# Fitting a Helical Minibinder to a PilZ Domain

Exposed β-strands pose an awkward chemical problem for a binder. Their nonpolar side chains offer surface to bury, but charged and polar neighbours must stay hydrated or find new partners. The site on this target, a PilZ domain-containing protein from Chromatiales, was of that kind: strands bearing tryptophan, leucine and isoleucine, bordered by loops containing arginine.

Target sequence: MHKRAYDRFSPPSTMEVVDKLSGSTLGVLINISKAGFMMLSEGNCPEAGDIHQVQLIDPDSGEPDVSVGATCLWNDEANARHSYWSGFQIIDISPEDQAKLDNYLQLLERSPQGNL

Starting binder, a minibinder of 94 residues: SDIEVLKKLPKNVLEEILELIGELIDFFLKNINAPDDDEFGPDPESVMYYYIREMKRIIKENGVENPEEAMRAVERIGREIYKRYMEEKKKRQQ

Here is the predicted structure of the unmutated complex.
């Protein structure tokens, strides 16, 4: 297992990545850390180098609701479903959203990741 | 066995489960040589969790008989696939 500067956590329930400019859902959140996140999208593939203003949100509860600026670093076609894996680096976050992200990561860290 | 548990599922549910298992295997095969030292690279463990949760969701949403048994079976299968992936990745790094 490679070593990361920041631990990655898998959301226990569906979290969406929403493009704030268009209001369209880009995909589902696969993991999240202080530094970035991984996403799975269908139909539309983020281009490496693109910068997005996104909302990370649980569509059922509306929380957490975290806005970040992120750049797409890579994408890869997922098998058979015209789906795409992509990785993002968080490059811009307000103090308010930083606090929300930190709280969310703390909740995820306290949750048993092996209890699916 | 976990296979025999899955064979009890309705055909449409079983087909979706098998498709998701195949997708997980394909992800691991595609990423077997990926470098380990990338802060932002693909994370195989996160992908395993995603597919296990998706398979469990499908089982729960389709009202299958004895859903807990089937959900435990897909979790064991997903974790075994991940274990074999990690073992093979370590062999290639020697």
């Amino acid at each position: 297992m490679h070593k990361r500067a920041y631990d990655r956590f898998s959301p226990p329930s569906t979290m969406e990545v929403v493009d704030k400019l268009s209001g369209s859902t880009l995909g589902v959140l696969i993991n999240i850390s202080k530094a970035g996140f991984m996403m799975l999208s269908e139909g539309n593939c983020p281009e490496a180098g693109d910068i997005h203003q996104v909302q990370l949100i649980d569509p059922d509860s509306g929380e957490p609701d975290v806005s970040v600026g992120a750049t797409c670093l890579w994408n890869d076609e997922a098998n058979a479903r015209h789906s795409y894996w992509s990785g993002f680096q968080i490059i811009d976050i307000s103090p308010e959203d930083q606090a929300k992200l930190d709280n969310y990561l703390q909740l995820l860290e306290r949750s048993p990741q092996g209890n699916l | 066995s976990d296979i025999e548990v899955l064979k009890k599922l309705p055909k449409n549910v079983l087909e979706e489960i098998l498709e998701l298992i195949g997708e997980l295997i394909d992800f691991f095969l595609k990423n077997i040589n990926a470098p380990d030292d990338d802060e932002f690279g693909p994370d195989p463990e996160s992908v395993m969790y995603y597919y296990i949760r998706e398979m469990k969701r499908i089982i729960k949403e389709n009202g299958v008989e004895n859903p807990e048994e089937a959900m435990r079976a897909v979790e064991r299968i997903g974790r075994e696939i991940y274990k074999r992936y990690m073992e093979e990745k370590k062999k290639r790094q020697q």

Every structure described here, and every verdict on whether binding rose, fell or held, came from computation and not from measurement. Each variant was compared with the template, meaning the best design up to that point.

## 1. Positions 39 and 81

The first variant had proline in place of Glu39 and leucine in place of Ile81. Glu39, in the binder's loop between helices 2 and 3, lay against the target's Arg4 and Ala5. It hydrogen-bonded to the backbone of Ala5 and Tyr6, and through its own backbone to Arg4 and Arg8. Ile81, in helix 4, had no lasting contact with the target.

The variant was predicted to show stronger binding than the starting design, and it became the template.

Pro39 rested on the target's Tyr6 and kept the backbone bond to Arg8. The binder's Gly41 switched its backbone bond from Arg4 to Arg8, and Asp43 gained a salt bridge to that same arginine. Proline restricts backbone rotation and may have settled the loop around Arg8. Leu81 stayed clear of the target, but the two swaps were never separated, so neither can claim the gain.

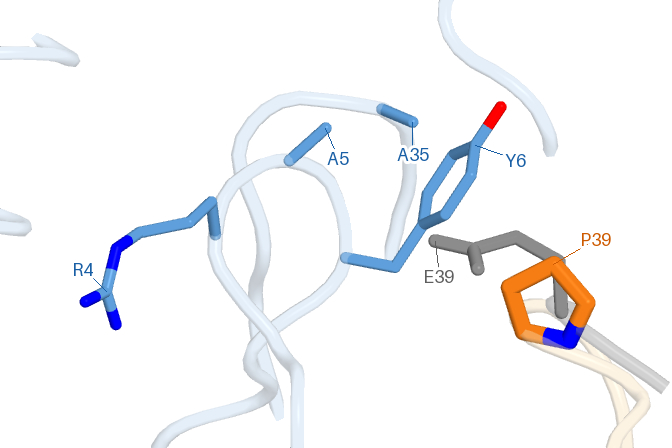
Proline in place of Glu39 near the target's Arg4, Ala5, Tyr6 and Ala35, with the old side chain gray, the new one orange and target residues blue. The close-ups each come from a single predicted structure, whose polar contacts are dashed; the text counts only contacts that most of the models share.

## 2. Position 41

This variant put phenylalanine in place of Gly41, the loop residue whose backbone bonded to the target's Arg8.

Once the ring was introduced, the design became a far weaker binder in the prediction, and the template was kept.

No reliable bound arrangement emerged, so there were no new contacts to inspect. Glycine permits backbone angles and close approaches denied to other residues, and the loop probably needed one or both.

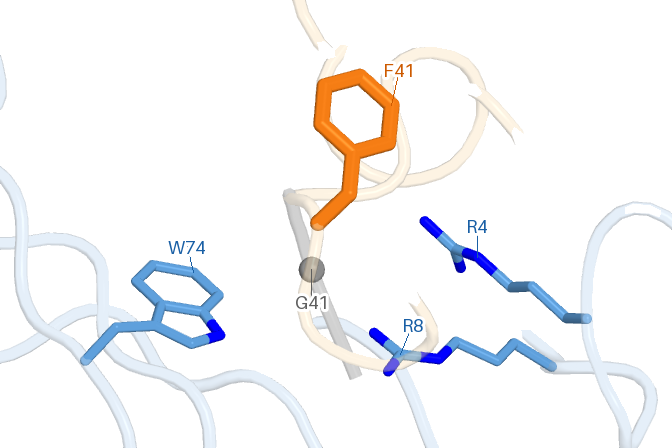
Phenylalanine in place of Gly41, with the target's Arg4, Arg8 and Trp74.

## 3. Positions 23 and 39

Arginine in place of Glu23 was combined with valine in place of Pro39. In the template, Glu23 of helix 2 touched the target's Ala80, while Pro39 met Tyr6 and bonded through its backbone to Arg8.

With both swaps made, the template was expected to remain much the better binder.

Arg23 only grazed the target's Asn79 and Ala80. Val39 kept the backbone bond but lost Tyr6, and the binder's Asp43 lost its salt bridge to Arg8. A looser loop could have been responsible, as could a positive charge brought near the target's Arg81.

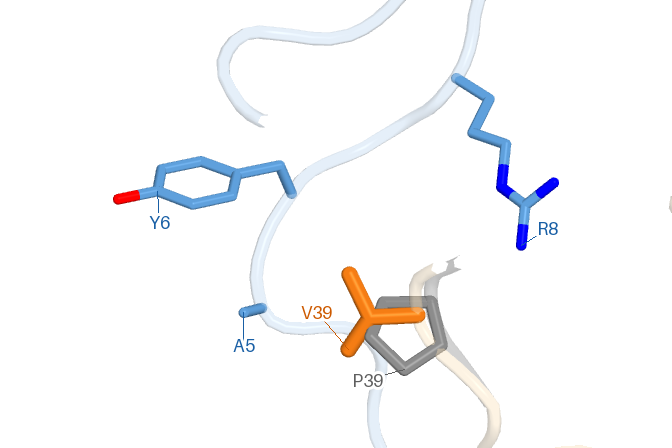
Valine in place of Pro39, with the target's Ala5, Tyr6 and Arg8.

## 4. Position 42

Here glycine stood in place of Pro42, a loop residue that lay against the target's Trp74.

The computed outcome was a severely destabilized complex, and the swap was dropped.

The model could not place this binder with any certainty. Proline offers a nonpolar ring that stacks well on tryptophan, and it also stiffens the chain. Glycine gave up both properties, and either loss might have mattered.

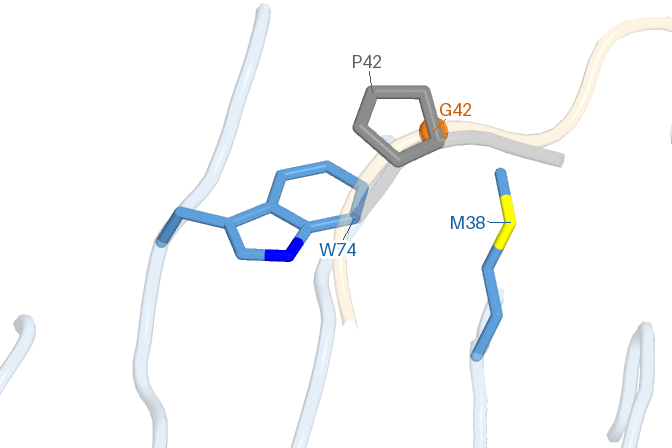
Glycine in place of Pro42, with the target's Met38 and Trp74.

## 5. Position 23

The next swap was methionine in place of Glu23, whose contact was with the target's Ala80.

For the binder carrying methionine, the modelled association was favored over that of the template, and Met23 was carried forward.

Methionine kept the contact with Ala80. Along the same helix, the binder's Glu16 and Glu19 gained salt bridges to the target's Arg81, although Ser46 lost a hydrogen bond to the target's Ser10. A flexible, uncharged side chain probably suited the alanine better than a carboxylate, which is costly to strip of water, while neighbouring glutamates could still pair with the arginine.

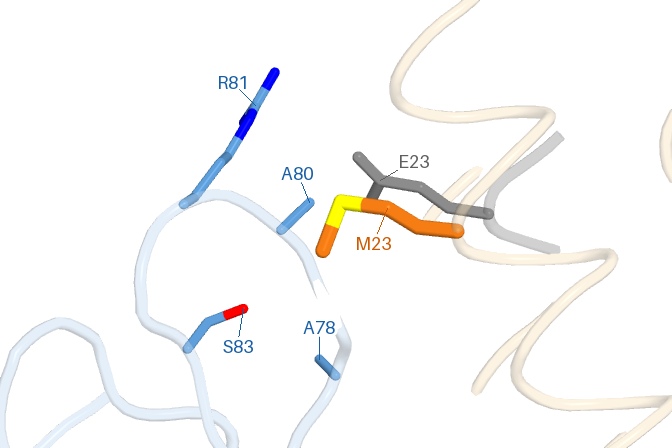
Methionine in place of Glu23, with the target's Ala78, Ala80, Arg81 and Ser83.

## 6. Positions 12 and 84

This variant had glutamate in place of Asn12, in helix 2, and alanine in place of Arg84, in helix 4. Neither original residue held a contact with the target.

Following these swaps, the target was predicted to be bound about as well as by the template, which stayed unchanged.

The new side chains also remained outside the interface. The added negative charge apparently did little at that distance.

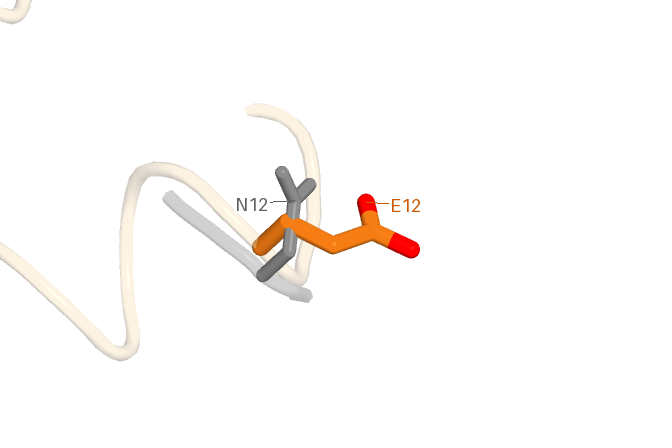
Glutamate in place of Asn12, with no target residue near enough to be drawn.

## 7. Position 22

Leucine was tried in place of Gly22, a helix 2 residue with no persistent target contact.

The variant was expected to show binding on par with the template, and it was not adopted.

Leu22 found no partner either, and the hydrogen bond to the target's Ser10 merely passed from the binder's Arg53 to Ser46. Leucine generally favors a helix more than glycine does, but any such benefit did not show in predicted binding.

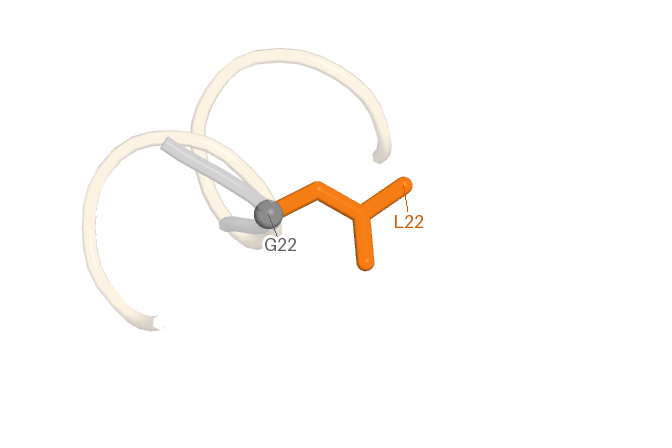
Leucine in place of Gly22, with no target residue within drawing range.

## 8. Position 38

Glutamate was placed in the binder's loop in place of Asp38, which only brushed the target's Arg8.

Once the side chain was lengthened, the design became a much weaker binder by computation, and Asp38 was retained.

Glu38 made a glancing contact with the target's Arg4. Further along the loop, Pro39 left the target's Ala5, and Asp43 lost both its packing and its salt bridge with Arg8. Since the charge was unchanged, geometry was the likely cause. Aspartate often shapes turns by bonding to nearby backbone, a role the longer glutamate may have filled poorly.

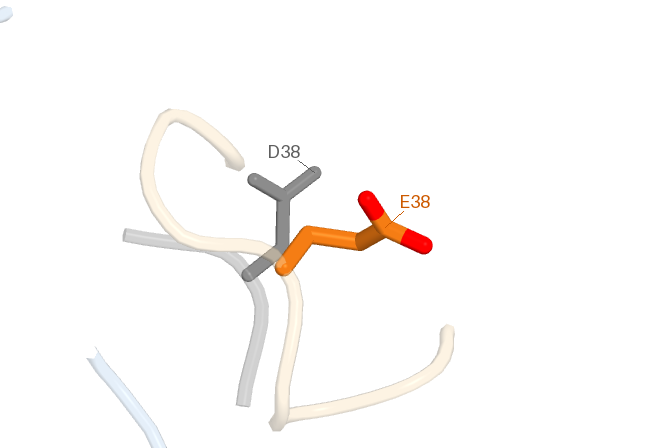
Glutamate in place of Asp38, with no target residue close enough to appear.

## 9. Position 51

This swap put arginine in place of Tyr51, which projected from helix 3 onto the target's Trp85.

With arginine there, the template was predicted to be the better binder, and it was kept.

Arg51 still reached Trp85, but helix 2 lost the salt bridge from Glu16 to the target's Arg81 and a hydrogen bond from Lys30 to the backbone of the target's Glu77. Although arginine can pair favorably with aromatic rings, its charge was probably unwelcome in this largely nonpolar patch.

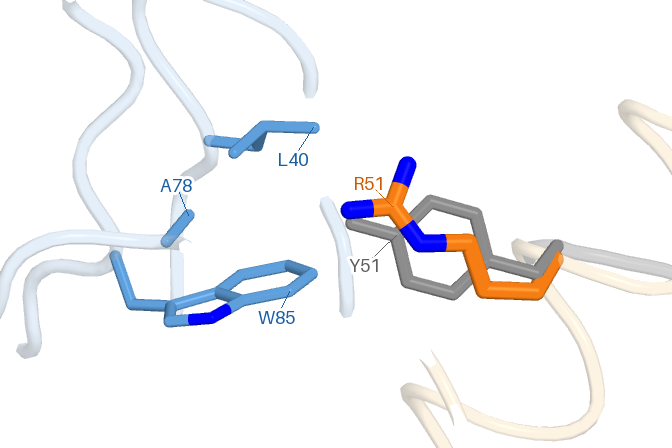
Arginine in place of Tyr51, with the target's Leu40, Ala78 and Trp85.

## 10. Position 33

The variant had aspartate in place of Asn33, a loop residue without a steady partner on the target.

The predicted outcome was an essentially unchanged complex, so the template stood.

Asp33 likewise made no lasting contact. It is nearly the same shape as asparagine, and its charge was presumably too far from the target's arginines to help.

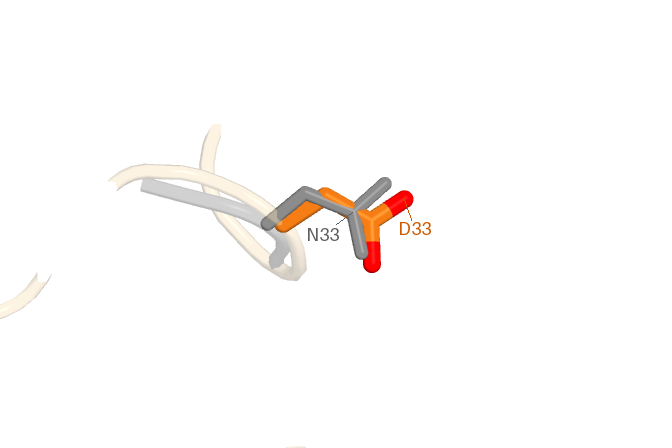
Aspartate in place of Asn33, with no target residue near enough to be shown.

## 11. Position 86

Lysine went into helix 4 in place of Met86, which lay away from the interface.

For this binder, the computed association was on par with that of the template, and Met86 stayed.

Lys86 did not engage the target. The bond to the target's Ser10 moved from the binder's Arg53 to Ser46, and Pro39 lost touch with the target's Ala5. Such shifts, far from the swap, probably reflected marginal contacts that came and went at little cost.

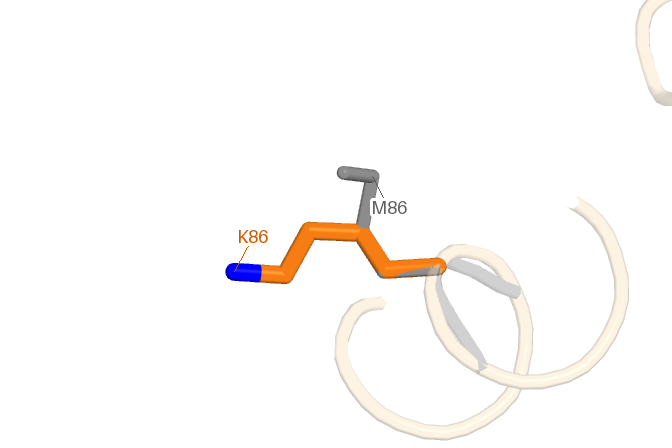
Lysine in place of Met86, with no target residue in drawing range.

## 12. Positions 50 and 51

Alanine in place of Tyr50 was paired with tryptophan in place of Tyr51. From helix 3, Tyr50 covered the target's Val28, Ile30 and Leu40, while Tyr51 met Trp85.

Following the two swaps, the target was expected to be bound far worse than by the template, and both were discarded.

Ala50 reached only Ile30, and Trp51 held no steady contact. The binder's Met23 and Val47 picked up nonpolar contacts, but the salt bridges from Glu19 to the target's Arg81 and from Asp43 to Arg8 disappeared. Extra bulk at one position apparently could not replace the ring removed next door, though the harm could not be divided between the swaps.

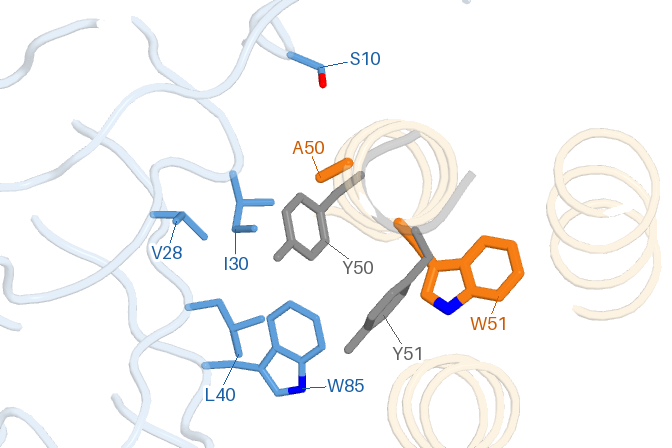
Alanine in place of Tyr50 and tryptophan in place of Tyr51, with the target's Ser10, Val28, Ile30, Leu40 and Trp85.

## 13. Positions 42 and 51

This variant had leucine in place of Pro42 and glutamine in place of Tyr51. The original residues rested on the target's Trp74 and Trp85, respectively.

It was predicted to show much weaker binding than the template, and it went no further.

Leu42 still lay on Trp74, whereas Gln51 scarcely reached Trp85. The loop may have missed proline's stiffness even with the contact preserved, or the polar amide may have covered Trp85 poorly. Both effects could have contributed.

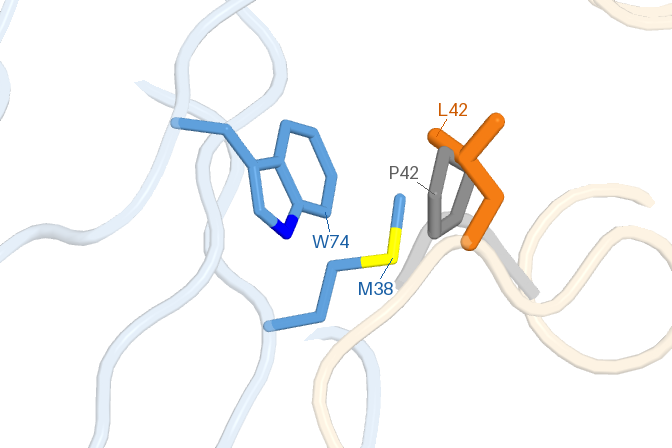
Leucine in place of Pro42, with the target's Met38 and Trp74.

## 14. Positions 49 and 53

Helix 3 received tryptophan in place of Tyr49 and leucine in place of Arg53. Tyr49 lay among the target's Ser10, Gln113, Gly114 and Leu116. Arg53 hydrogen-bonded to Ser10 and the backbone of Pro11, and leaned on Pro12 and Leu116.

Once both were introduced, the design became a far weaker binder in the prediction, leaving the template in place.

No trustworthy model of the complex was obtained. Leucine could not have reproduced arginine's hydrogen bonds, and tryptophan may have crowded the space that tyrosine filled, but neither explanation was tested alone.

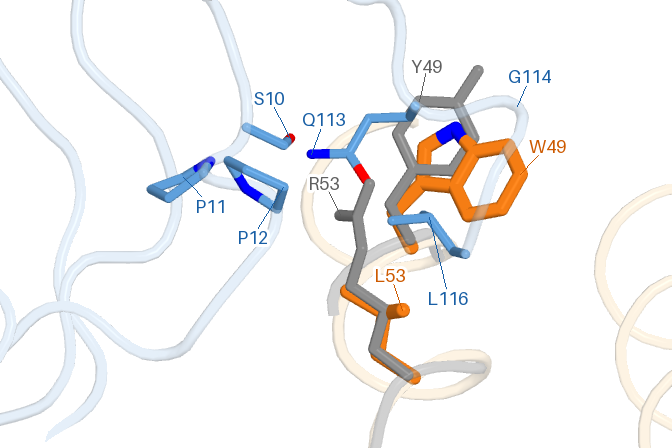
Tryptophan in place of Tyr49 and leucine in place of Arg53, with the target's Ser10, Pro11, Pro12, Gln113, Gly114 and Leu116.

## 15. Position 51

The swap here was leucine in place of Tyr51, the helix 3 residue facing the target's Trp85.

With leucine there, the template was predicted to be outperformed, and this variant replaced it.

Leu51 preserved the contact with Trp85. The binder's Met23 now reached that tryptophan too, and Glu19 settled against the target's Ala80, while Arg53 gave up its bond to Ser10. A compact nonpolar side chain probably let helix 2 close in on Trp85. That reading fits the poorer predictions for variants with charged arginine, polar glutamine or bulky tryptophan here, although the latter two carried second swaps.

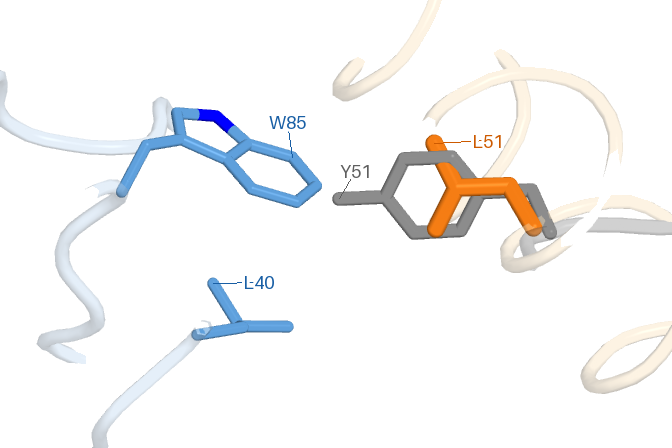
Leucine in place of Tyr51, with the target's Leu40 and Trp85.

## 16. Positions 46 and 58

Tyrosine in place of Ser46 was combined with phenylalanine in place of Ile58, both in helix 3. Ser46 sat against the target's Asn31 and hydrogen-bonded to it. Ile58 was only just within reach of the target's Arg81.

The computed outcome was a strongly destabilized complex, and neither swap was kept.

Tyr46 spread over the target's Arg8, Phe9, Ser10 and Asn31 and bonded to the backbone of Arg8, while Phe58 made no lasting contact. However, the binder's Gly41 and Asp43 lost contacts with Arg8, and Tyr49 left Ser10. The large ring may have gained its contacts by displacing its neighbours, though Phe58 could also have disturbed the binder's own packing.

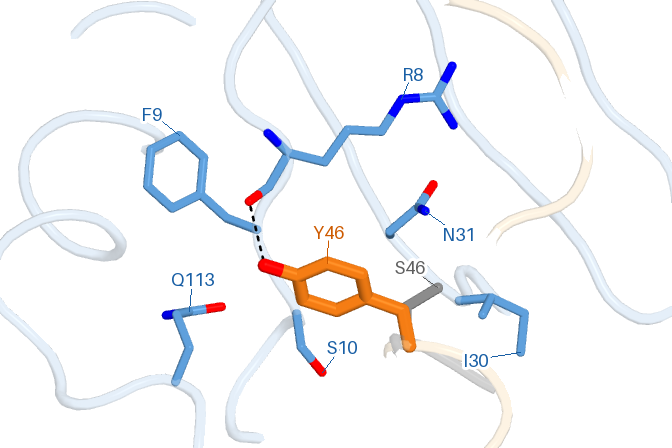
Tyrosine in place of Ser46, with the target's Arg8, Phe9, Ser10, Ile30, Asn31 and Gln113.

## 17. Position 56

This variant had arginine in place of Lys56, which hydrogen-bonded from helix 3 to the backbone of the target's terminal Leu116.

Its modelled association was on par with that of the template, so lysine was retained.

Arg56 lay against Leu116 without the hydrogen bond, and the binder's Arg53 gained a contact with the target's Ser13. Either long, positive side chain seemed adequate at this edge of the site.

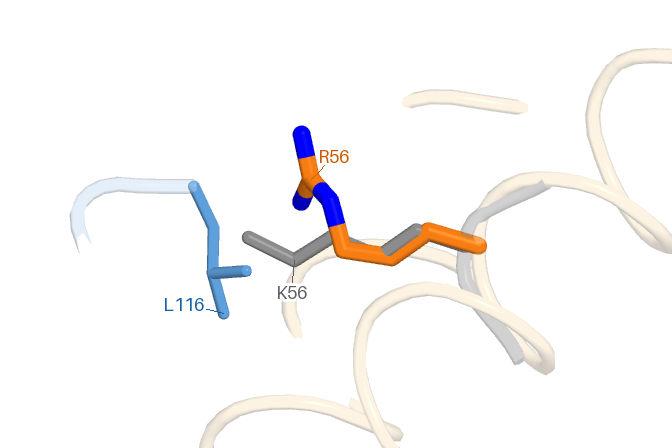
Arginine in place of Lys56, with the target's Leu116.

## 18. Position 26

Leucine was put in place of Asp26, which touched the target's Asn79 from helix 2.

Following the swap, the target was predicted to be bound about as well as by the template, which was left as it was.

Leu26 only skimmed the target's Ala78. The binder's Met23 moved from Ala80 to Ala78 and Asn79, Lys30 met Asp76, and Glu19 lost its packing on Ala80 and Arg81. The gains and losses along this target loop appeared to cancel.

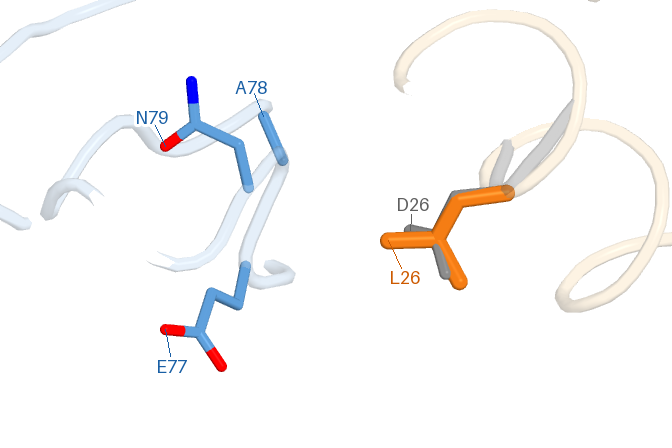
Leucine in place of Asp26, with the target's Glu77, Ala78 and Asn79.

## The resulting design

The best design was variant 15, which differed from the start by Met23, Pro39, Leu51 and Leu81. It was predicted to bind far better than the starting binder, and its interface was modelled with confidence.

Final sequence: SDIEVLKKLPKNVLEEILELIGMLIDFFLKNINAPDDDPFGPDPESVMYYLIREMKRIIKENGVENPEEAMRAVERIGRELYKRYMEEKKKRQQ

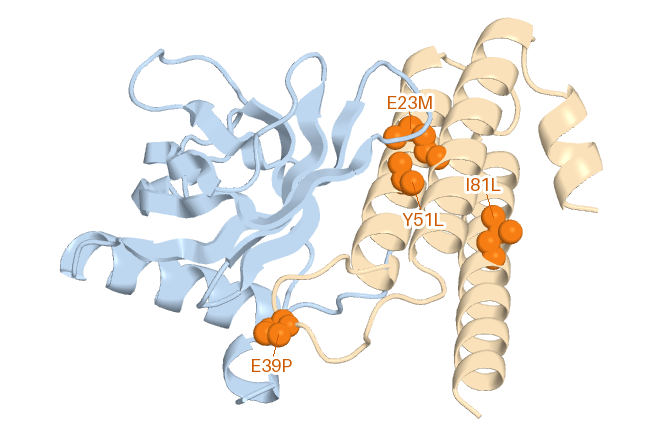
The whole final complex, with the target pale blue, the binder pale orange and the side chains that differ from the start as orange spheres.

## What the target wants from a binder

The predictions favored nonpolar cover for the target's strands. The binder's Met23, Phe27, Val47 and Leu51 surrounded Trp85, and Tyr50 spanned Val28, Ile30 and Leu40. Flexible methionine was preferred at position 23 and compact leucine at 51, while the variants with arginine at either position fared worse.

They also favored a precisely shaped binder loop, with Asp38, Pro39, Gly41 and Pro42. This loop presented the Gly41 backbone and the Asp43 carboxylate to the target's Arg8, laid Pro42 on Trp74, and set Phe40, which was never varied, against Ala35, Leu73 and Gln89. Even lengthening Asp38, hardly a contact residue, was costly in the models.

At the rim, the favored design used the binder's Glu19 to pair with Arg81, a small Ser46 to bond to Asn31, and Tyr49 and Arg53 to span the target's Ser10 to Pro12 stretch and its C-terminal tail. The predictions argued against bulk at 41 and flexibility at 42. With less certainty, because the swaps came in pairs, they argued against enlarging 46, trimming 50, or replacing 49 and 53 together. Swaps at binder positions 12, 22, 26, 33, 56, 84 and 86 made little predicted difference.